User: I have an antibody Fv, one heavy chain and one light chain, designed against a peptidase C-terminal archaeal/bacterial domain-containing protein from Actinomycetes. Residues are numbered sequentially along each chain.

Target: MRLNVPAGTRTLTITASGGTGNADLYYSPTTWATTTSSTQRSTGTGNAETLTVANPPAGYNYISLYGSQAFAGASVKVQY

Starting design: VH: EVQLVESGGGLVKPGGSLRLSCAASGFTFSDYPMSWVRQTPEKRLEWVATILPDGIPFYFPDSVQGRFTISRDNAKNSLYLQMNSLRAEDTAVYYCARIELTPESPFLDSWGQGTTVTVSS VL: DIVMTQTPLSLSVTPGQPASISCKSSQSPENSIIVIDVNWYLQKPGQSPQLLIYLDSNRASGVPDRFSGSGSGTDFTLKISRVEAEDVGVYYCLQSNVPPGTFGGGTKVEIK

How does it sit?

Model: Everything said here about structure and binding comes from computational prediction, not from measurement. In the model, the light chain lies along the target's first strand: Ile33 and Val35 in CDR-L1 pair backbone to backbone with target Asn4 and Arg2, Asp37 forms a salt bridge with Arg2, and Asn97 in CDR-L3 bonds to Met1 through its backbone. The heavy chain covers the other side. Its CDR-H2 places Leu52 and Phe58 on target Tyr66, Ile56 on Thr35 and Tyr59 on Phe71, while Leu101 and Pro106 in CDR-H3 rest on Trp32.

User: Take heavy-chain Pro57→Arg in CDR-H2 with light-chain Asn97→Asp in CDR-L3. How does that candidate do?

Model: It is predicted to be harmless, ranking level with the start, which remains the current lead. Pro57 only grazes target Gly67 and Ser68, and Arg57 makes similarly light contact with Gly67, Gln69, Ala70 and Phe71. Asp97 keeps the backbone bond to Met1. Probably neither mutation changes much because the first gains no firm contact and the second keeps the one it had.

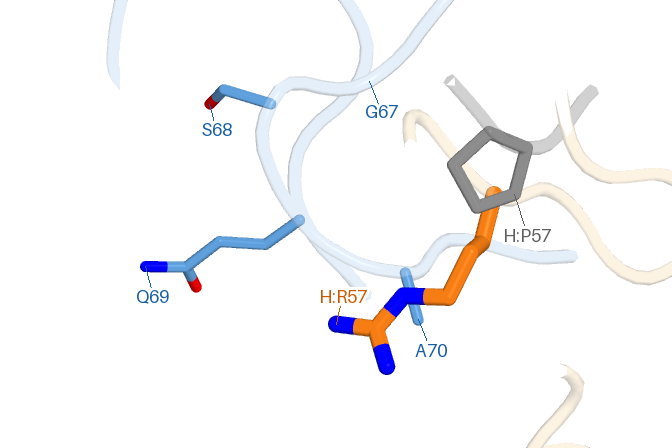
Heavy-chain Pro57→Arg near target Gly67, Ser68, Gln69 and Ala70, with the old side chain gray, the new one orange and the target blue. In every panel, a dashed line is a polar contact in that particular model; the text goes by what most predictions agree on, which may be fewer bonds.

User: And heavy-chain Pro57→Val alone?

Model: Also harmless; the lead stays as it was. Val57 is greasy where Arg57 is charged, yet it touches the same four target residues just as lightly. In this background, the character of the side chain at 57 seems to matter little.

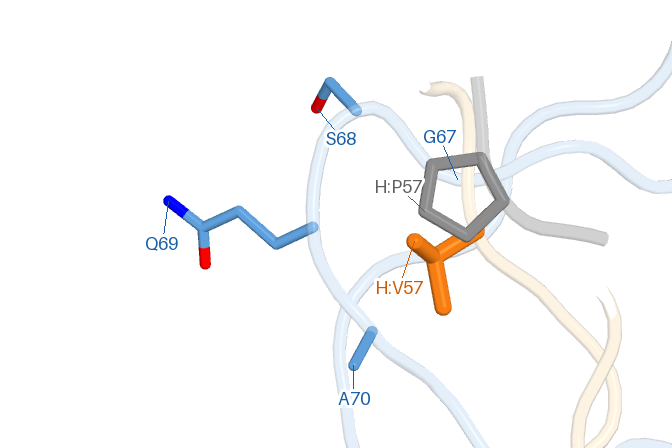
Heavy-chain Pro57→Val near target Gly67, Ser68, Gln69 and Ala70.

User: Next to it, heavy-chain Tyr59→Gln swaps an aromatic ring for a shorter amide. What happens?

Model: This candidate ranks higher and becomes the current lead. Tyr59 lies against target Phe71; Gln59 still does, and reaches Ala72 as well. Nearby, heavy-chain Phe60 now pairs backbone to backbone with Phe71, and Ile56 adds contact with Tyr66. As a single mutation, it earns the credit itself. A plausible reason is that the slimmer side chain lets this stretch settle closer to the target.

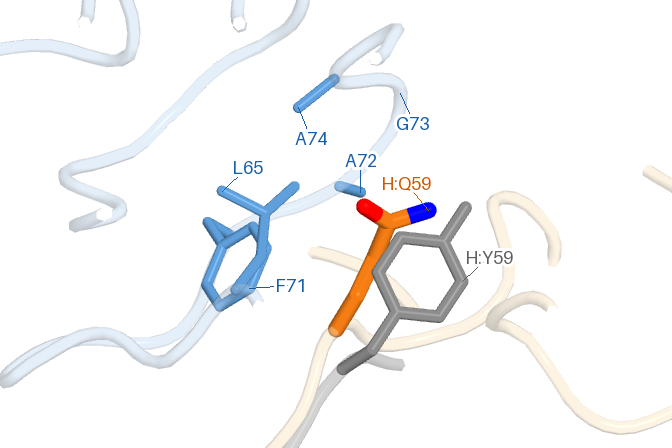
Heavy-chain Tyr59→Gln near target Leu65, Phe71, Ala72, Gly73 and Ala74.

User: From that lead, try three heavy-chain mutations: Phe58→Tyr and Gln59→Tyr in CDR-H2, and Ser105→Gly in CDR-H3.

Model: The trio ranks about the same, so Gln59 stays in the lead. Tyr58 moves from target Tyr66 to Phe71, Tyr59 shifts to Ala70, and Gly105 grazes Trp32 much as Ser105 does. The Phe60 pairing and the bond from heavy-chain Asp54 to Thr35 disappear, while light-chain Asn97 gains contact with Trp32. Those losses might have been expected to cost something, and the contacts don't explain why they don't.

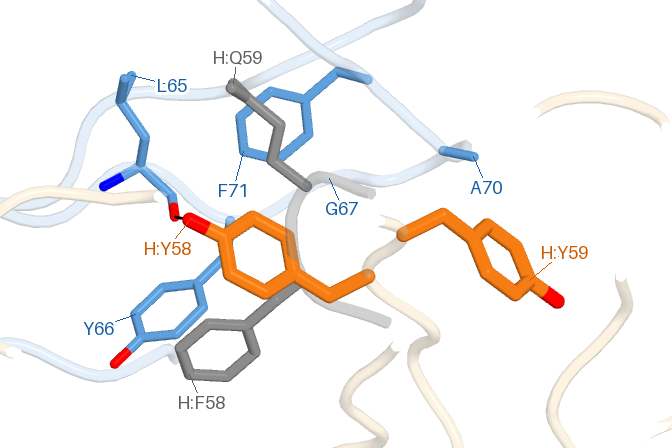
Heavy-chain Gln59→Tyr and Phe58→Tyr near target Leu65, Tyr66, Gly67, Ala70 and Phe71, the old binder laid onto the new pose.

User: What about heavy-chain Asp54→Thr in CDR-H2 and Ser105→Asp in CDR-H3, with light-chain Ser96→Thr in CDR-L3?

Model: That combination is predicted to be harmful, and the lead is unchanged. Asp54 hydrogen-bonds to target Thr35; Thr54 makes no steady contact. Asp105 leaves Trp32 to graze Met1 and Arg2, and Thr96 loses Ser96's slight touch on Trp32. Heavy-chain Glu104 gains a salt bridge with Arg2, but that evidently doesn't compensate. Losing the Asp54 bond is a likely contributor, though the three mutations can't be separated.

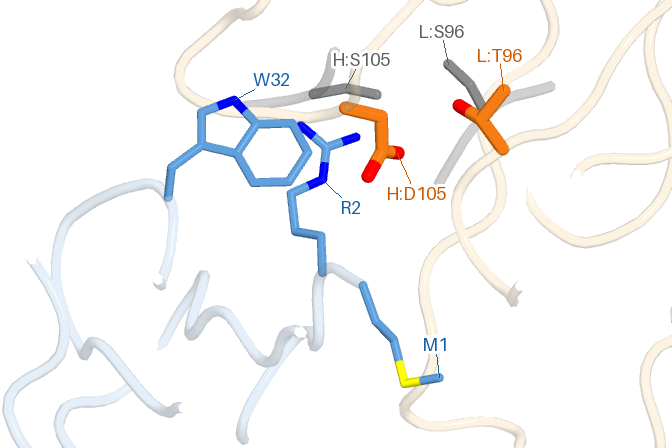
Heavy-chain Ser105→Asp and light-chain Ser96→Thr near target Met1, Arg2 and Trp32.

User: Now CDR-L1: light-chain Asn31→Tyr, Ile33→Thr and Val35→Tyr together.

Model: This one ranks far lower, and the model can no longer place these residues with confidence. In the lead, Asn31 has no steady contact, but Ile33 packs on target Leu3, Asn4 and Tyr80, and Val35 on Arg2 and Tyr60, both with backbone pairing to the first strand. Swapping two greasy, branched side chains for a small polar one and a bulky ring probably upsets that fit, though which swap does the damage is unknown.

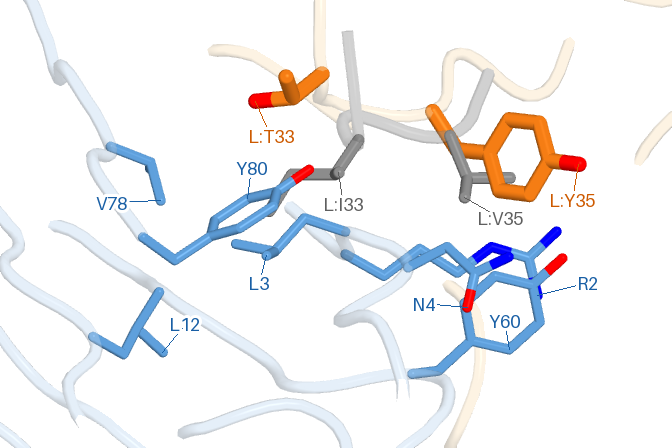
Light-chain Ile33→Thr and Val35→Tyr near target Arg2, Leu3, Asn4, Leu12, Tyr60, Val78 and Tyr80.

User: Light-chain Asn97→Phe puts a large ring in CDR-L3. Does it pay?

Model: It neither pays nor costs; the candidate is level with the lead, which stands. Asn97 lightly touches target Met1, Arg2 and Trp32, whereas Phe97 settles firmly on Trp32. Meanwhile heavy-chain Pro103 loses Thr31 and Glu104 loses Arg2. The aromatic gain may simply be offset by those losses.

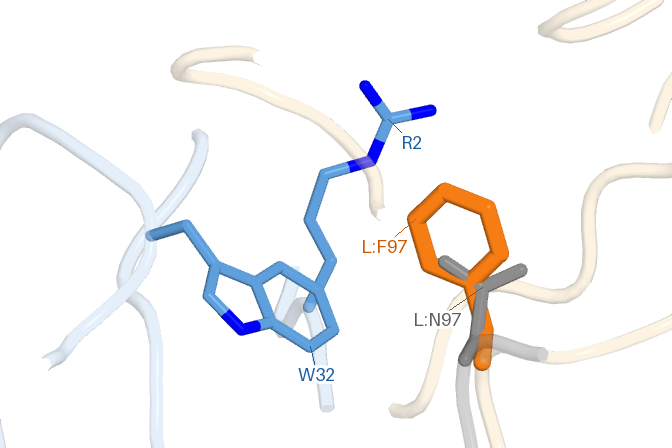
Light-chain Asn97→Phe near target Arg2 and Trp32.

User: Consider heavy-chain Gln59→Tyr and Pro106→Met, plus light-chain Ser96→Asp.

Model: Together they are predicted to be harmless, and the lead carries on without them. Tyr59 only brushes target Phe71, Ala72 and Gly73, where Gln59 packs on the first two. Met106 still covers Trp32, as Pro106 does, and Asp96 gives up a slight touch on that same residue. One greasy side chain replacing another on Trp32 is an easy swap, but why the weaker contact at 59 costs nothing isn't clear.

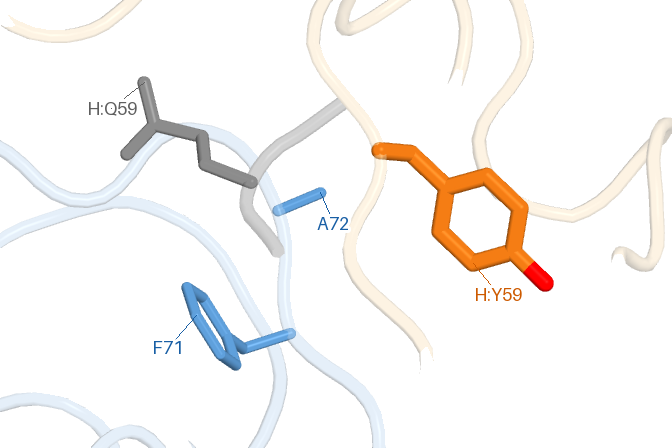
Heavy-chain Gln59→Tyr near target Phe71 and Ala72, the old binder laid onto the new pose.

User: And light-chain Asp37→Thr in CDR-L1 with Val98→Ile in CDR-L3?

Model: The pair ranks lower, and neither new residue is placed with confidence; the lead holds. Asp37 forms the salt bridge with target Arg2, and Val98 packs on Met1. Thr37 has no charge to offer Arg2, which is the likelier cause, since Val98→Ile is a mild change. The two weren't separated, however.

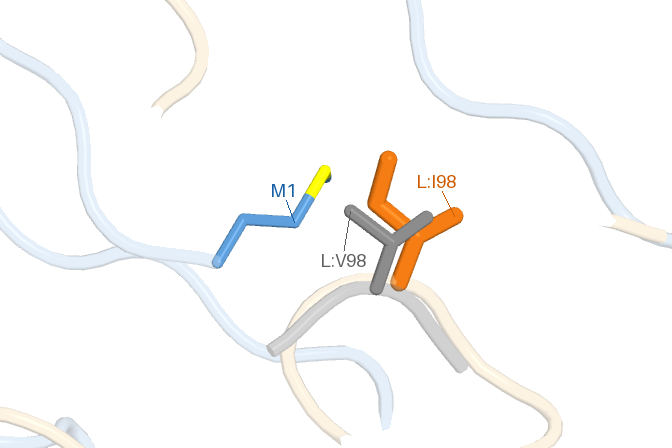
Light-chain Val98→Ile near target Met1.

User: How about heavy-chain Asp54→Gly with light-chain Ile33→Pro?

Model: Predicted to be harmful, so neither is kept. Gly54 has no side chain to bond with target Thr35. Pro33 keeps its backbone bond to Asn4 and its packing on Leu3 and Tyr80, trading side contact with Asn4 for Val78. The lost Asp54 bond is the clearer deficit, but the blame may be shared.

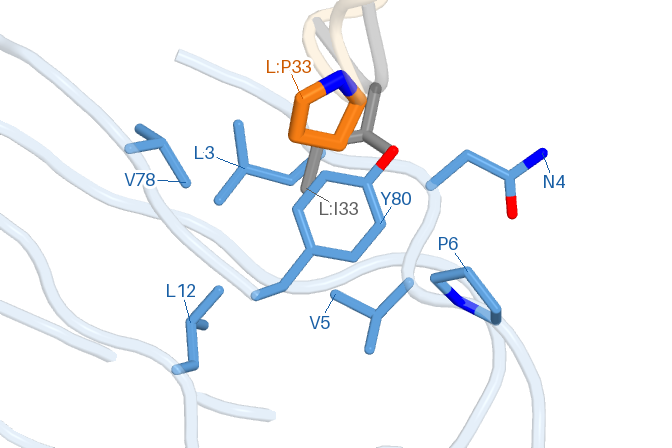
Light-chain Ile33→Pro near target Leu3, Asn4, Val5, Pro6, Leu12, Val78 and Tyr80.

User: Light-chain Ile33→Tyr, on its own?

Model: This candidate ranks lower, and here the single mutation is responsible. Tyr33 keeps the backbone bond to target Asn4 and adds a hydrogen bond to Tyr80, but its packing on Leu3 and Asn4 goes. The ring is probably too large for a spot that Ile33 fills well. The lead keeps Ile33.

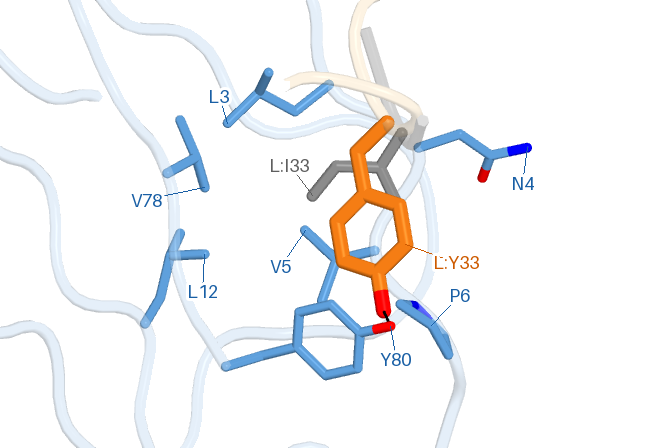
Light-chain Ile33→Tyr near target Leu3, Asn4, Val5, Pro6, Leu12, Val78 and Tyr80.

User: Back to position 57: heavy-chain Pro57→Ile, together with light-chain Asn31→Gln.

Model: This pair ranks far higher, and both mutations join the current lead. Pro57 only skims the target; Ile57 pairs backbone to backbone with Gly67 and packs on Gly67, Gln69 and Ala70. Gln59 now also bonds through its side chain to the backbone of Gly73 and Ala74. Residue 31 touches nothing steadily before or after, so Ile57 looks the likelier source, though that isn't isolated. Proline lacks the backbone N-H that such pairing often uses, but Arg57 and Val57 have it and gained nothing, so that alone can't be the explanation.

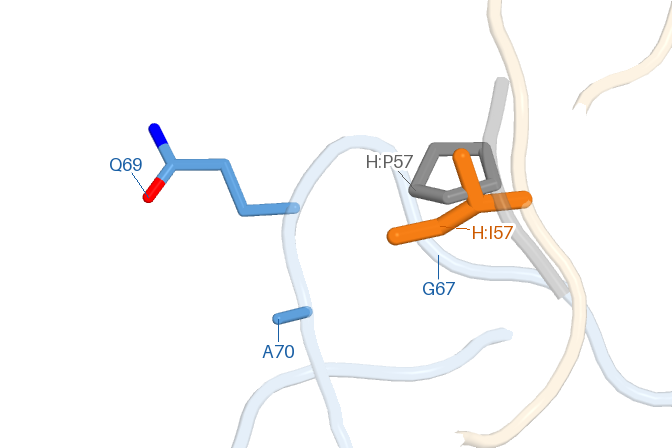
Heavy-chain Pro57→Ile near target Gly67, Gln69 and Ala70.

User: From there, heavy-chain Asp54→Gly and Gln59→Leu?

Model: Far lower, with both residues losing any confident placement; the lead is untouched. Asp54 bonds to target Thr35, and Gln59 to the backbone of Gly73 and Ala74 while packing on Phe71, Ala72 and Ala74. Glycine and leucine can't make those side-chain hydrogen bonds, which probably explains much of the fall, in unknown shares.

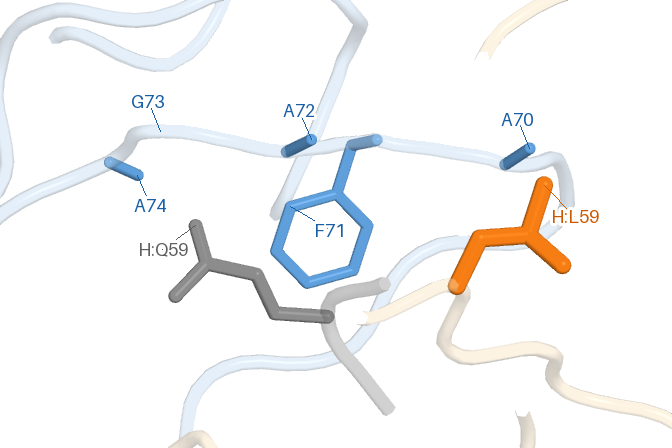
Heavy-chain Gln59→Leu near target Ala70, Phe71, Ala72, Gly73 and Ala74, the variant laid onto the earlier design's pose.

User: Three in CDR-H2: heavy-chain Ile56→Ser, Phe58→Ile and Gln59→Trp.

Model: The trio is predicted to be strongly harmful and is dropped. Ser56 merely grazes target Thr35 and Tyr66, where Ile56 packs. Ile58 stays on Tyr66, but Trp59 keeps only Phe71 and loses the bonds to Gly73 and Ala74. Those missing bonds, plus the thinner contact at 56, are a reasonable explanation; no single mutation can be singled out.

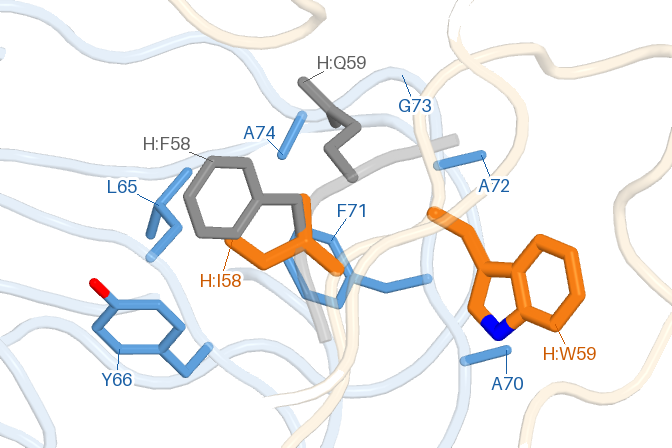
Heavy-chain Gln59→Trp and Phe58→Ile near target Leu65, Tyr66, Ala70, Phe71, Ala72, Gly73 and Ala74.

User: And heavy-chain Pro33→Phe in CDR-H1, Ile56→Thr in CDR-H2 and Pro106→Leu in CDR-H3?

Model: That set ranks higher, so all three enter the current lead. Pro33 has no steady contact, while Phe33 packs on target Thr34. Thr56 stays on Thr35 and exchanges Tyr66 for Gly67, and Leu106 covers Trp32 as Pro106 does. The new contact from Phe33 is the most visible gain, but the credit belongs to the set.

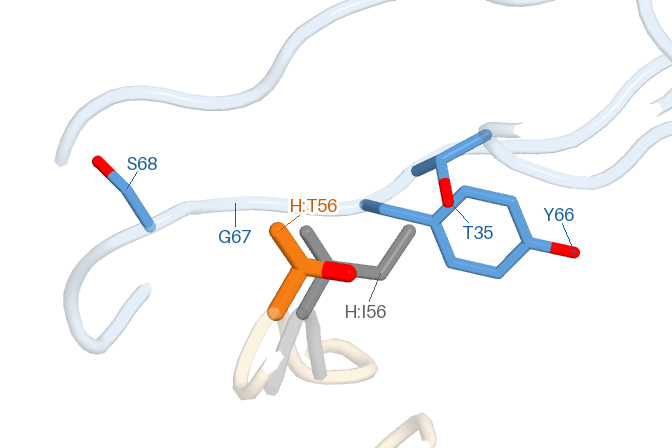
Heavy-chain Ile56→Thr near target Thr35, Tyr66, Gly67 and Ser68.

User: Then heavy-chain Ile57→Leu, Gln59→Tyr and Glu104→Tyr?

Model: This candidate ranks lower, leaving the lead as it stands. Leu57 retains the contacts of Ile57. Tyr59 keeps a bond to the backbone of target Ala74 but loses the one to Gly73. Tyr104 still packs on Arg2, adding Tyr60 and a bond from its own backbone to Arg2, yet gives up Glu104's negative charge beside that positive residue. Either loss could contribute.

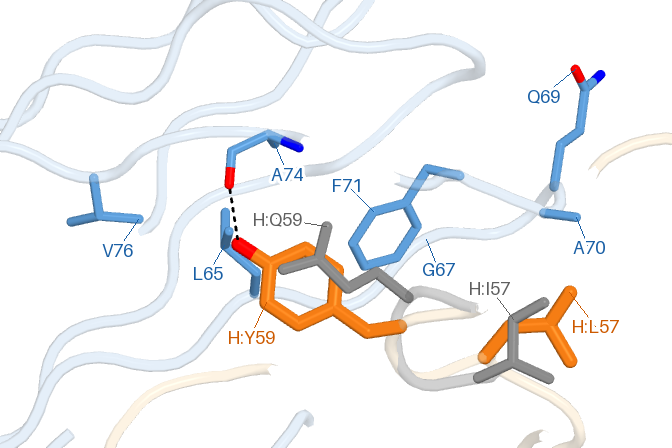
Heavy-chain Ile57→Leu and Gln59→Tyr near target Leu65, Gly67, Gln69, Ala70, Phe71, Ala74 and Val76.

User: So which design comes out on top?

Model: The lead carrying heavy-chain Pro33→Phe, Ile56→Thr, Pro57→Ile, Tyr59→Gln and Pro106→Leu, with light-chain Asn31→Gln. It ranks far higher than the start, and its interface is modelled with confidence.

Best design: VH: EVQLVESGGGLVKPGGSLRLSCAASGFTFSDYFMSWVRQTPEKRLEWVATILPDGTIFQFPDSVQGRFTISRDNAKNSLYLQMNSLRAEDTAVYYCARIELTPESLFLDSWGQGTTVTVSS VL: DIVMTQTPLSLSVTPGQPASISCKSSQSPEQSIIVIDVNWYLQKPGQSPQLLIYLDSNRASGVPDRFSGSGSGTDFTLKISRVEAEDVGVYYCLQSNVPPGTFGGGTKVEIK

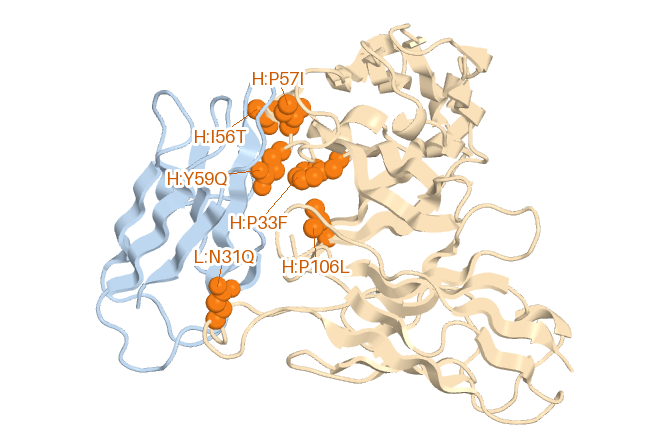
The whole final complex, target pale blue and binder pale orange, with side chains that differ from the start as orange spheres.

User: What does this target want from a binder?

Model: Along its first strand, the predictions favor a light chain with a branched, greasy residue at 33: tyrosine alone ranks lower there, and threonine and proline do so in combinations. Val35 and Asp37 look worth keeping, the latter for its charge opposite target Arg2, though both were tested only alongside other mutations. Position 97 is tolerant.

On the heavy chain, the edge from target Gly67 to Ala74 favors Ile57 for backbone pairing and a slim, polar Gln59 that can bond to the backbone of Gly73 and Ala74. Tyrosine at 59 is sometimes tolerated, while leucine and tryptophan appear only in candidates that rank far lower. Asp54, bonded to target Thr35, is best left alone, as every candidate that loses it for threonine or glycine ranks lower, always with other changes present. Target Trp32 wants a greasy partner at 106, where proline, methionine and leucine all cover it. Phe33 on Thr34 and Thr56 on Thr35 look useful, but they arrived together. What to avoid, then, is bulk at light-chain 33 and the loss of polar or charged groups that already have a partner on the target.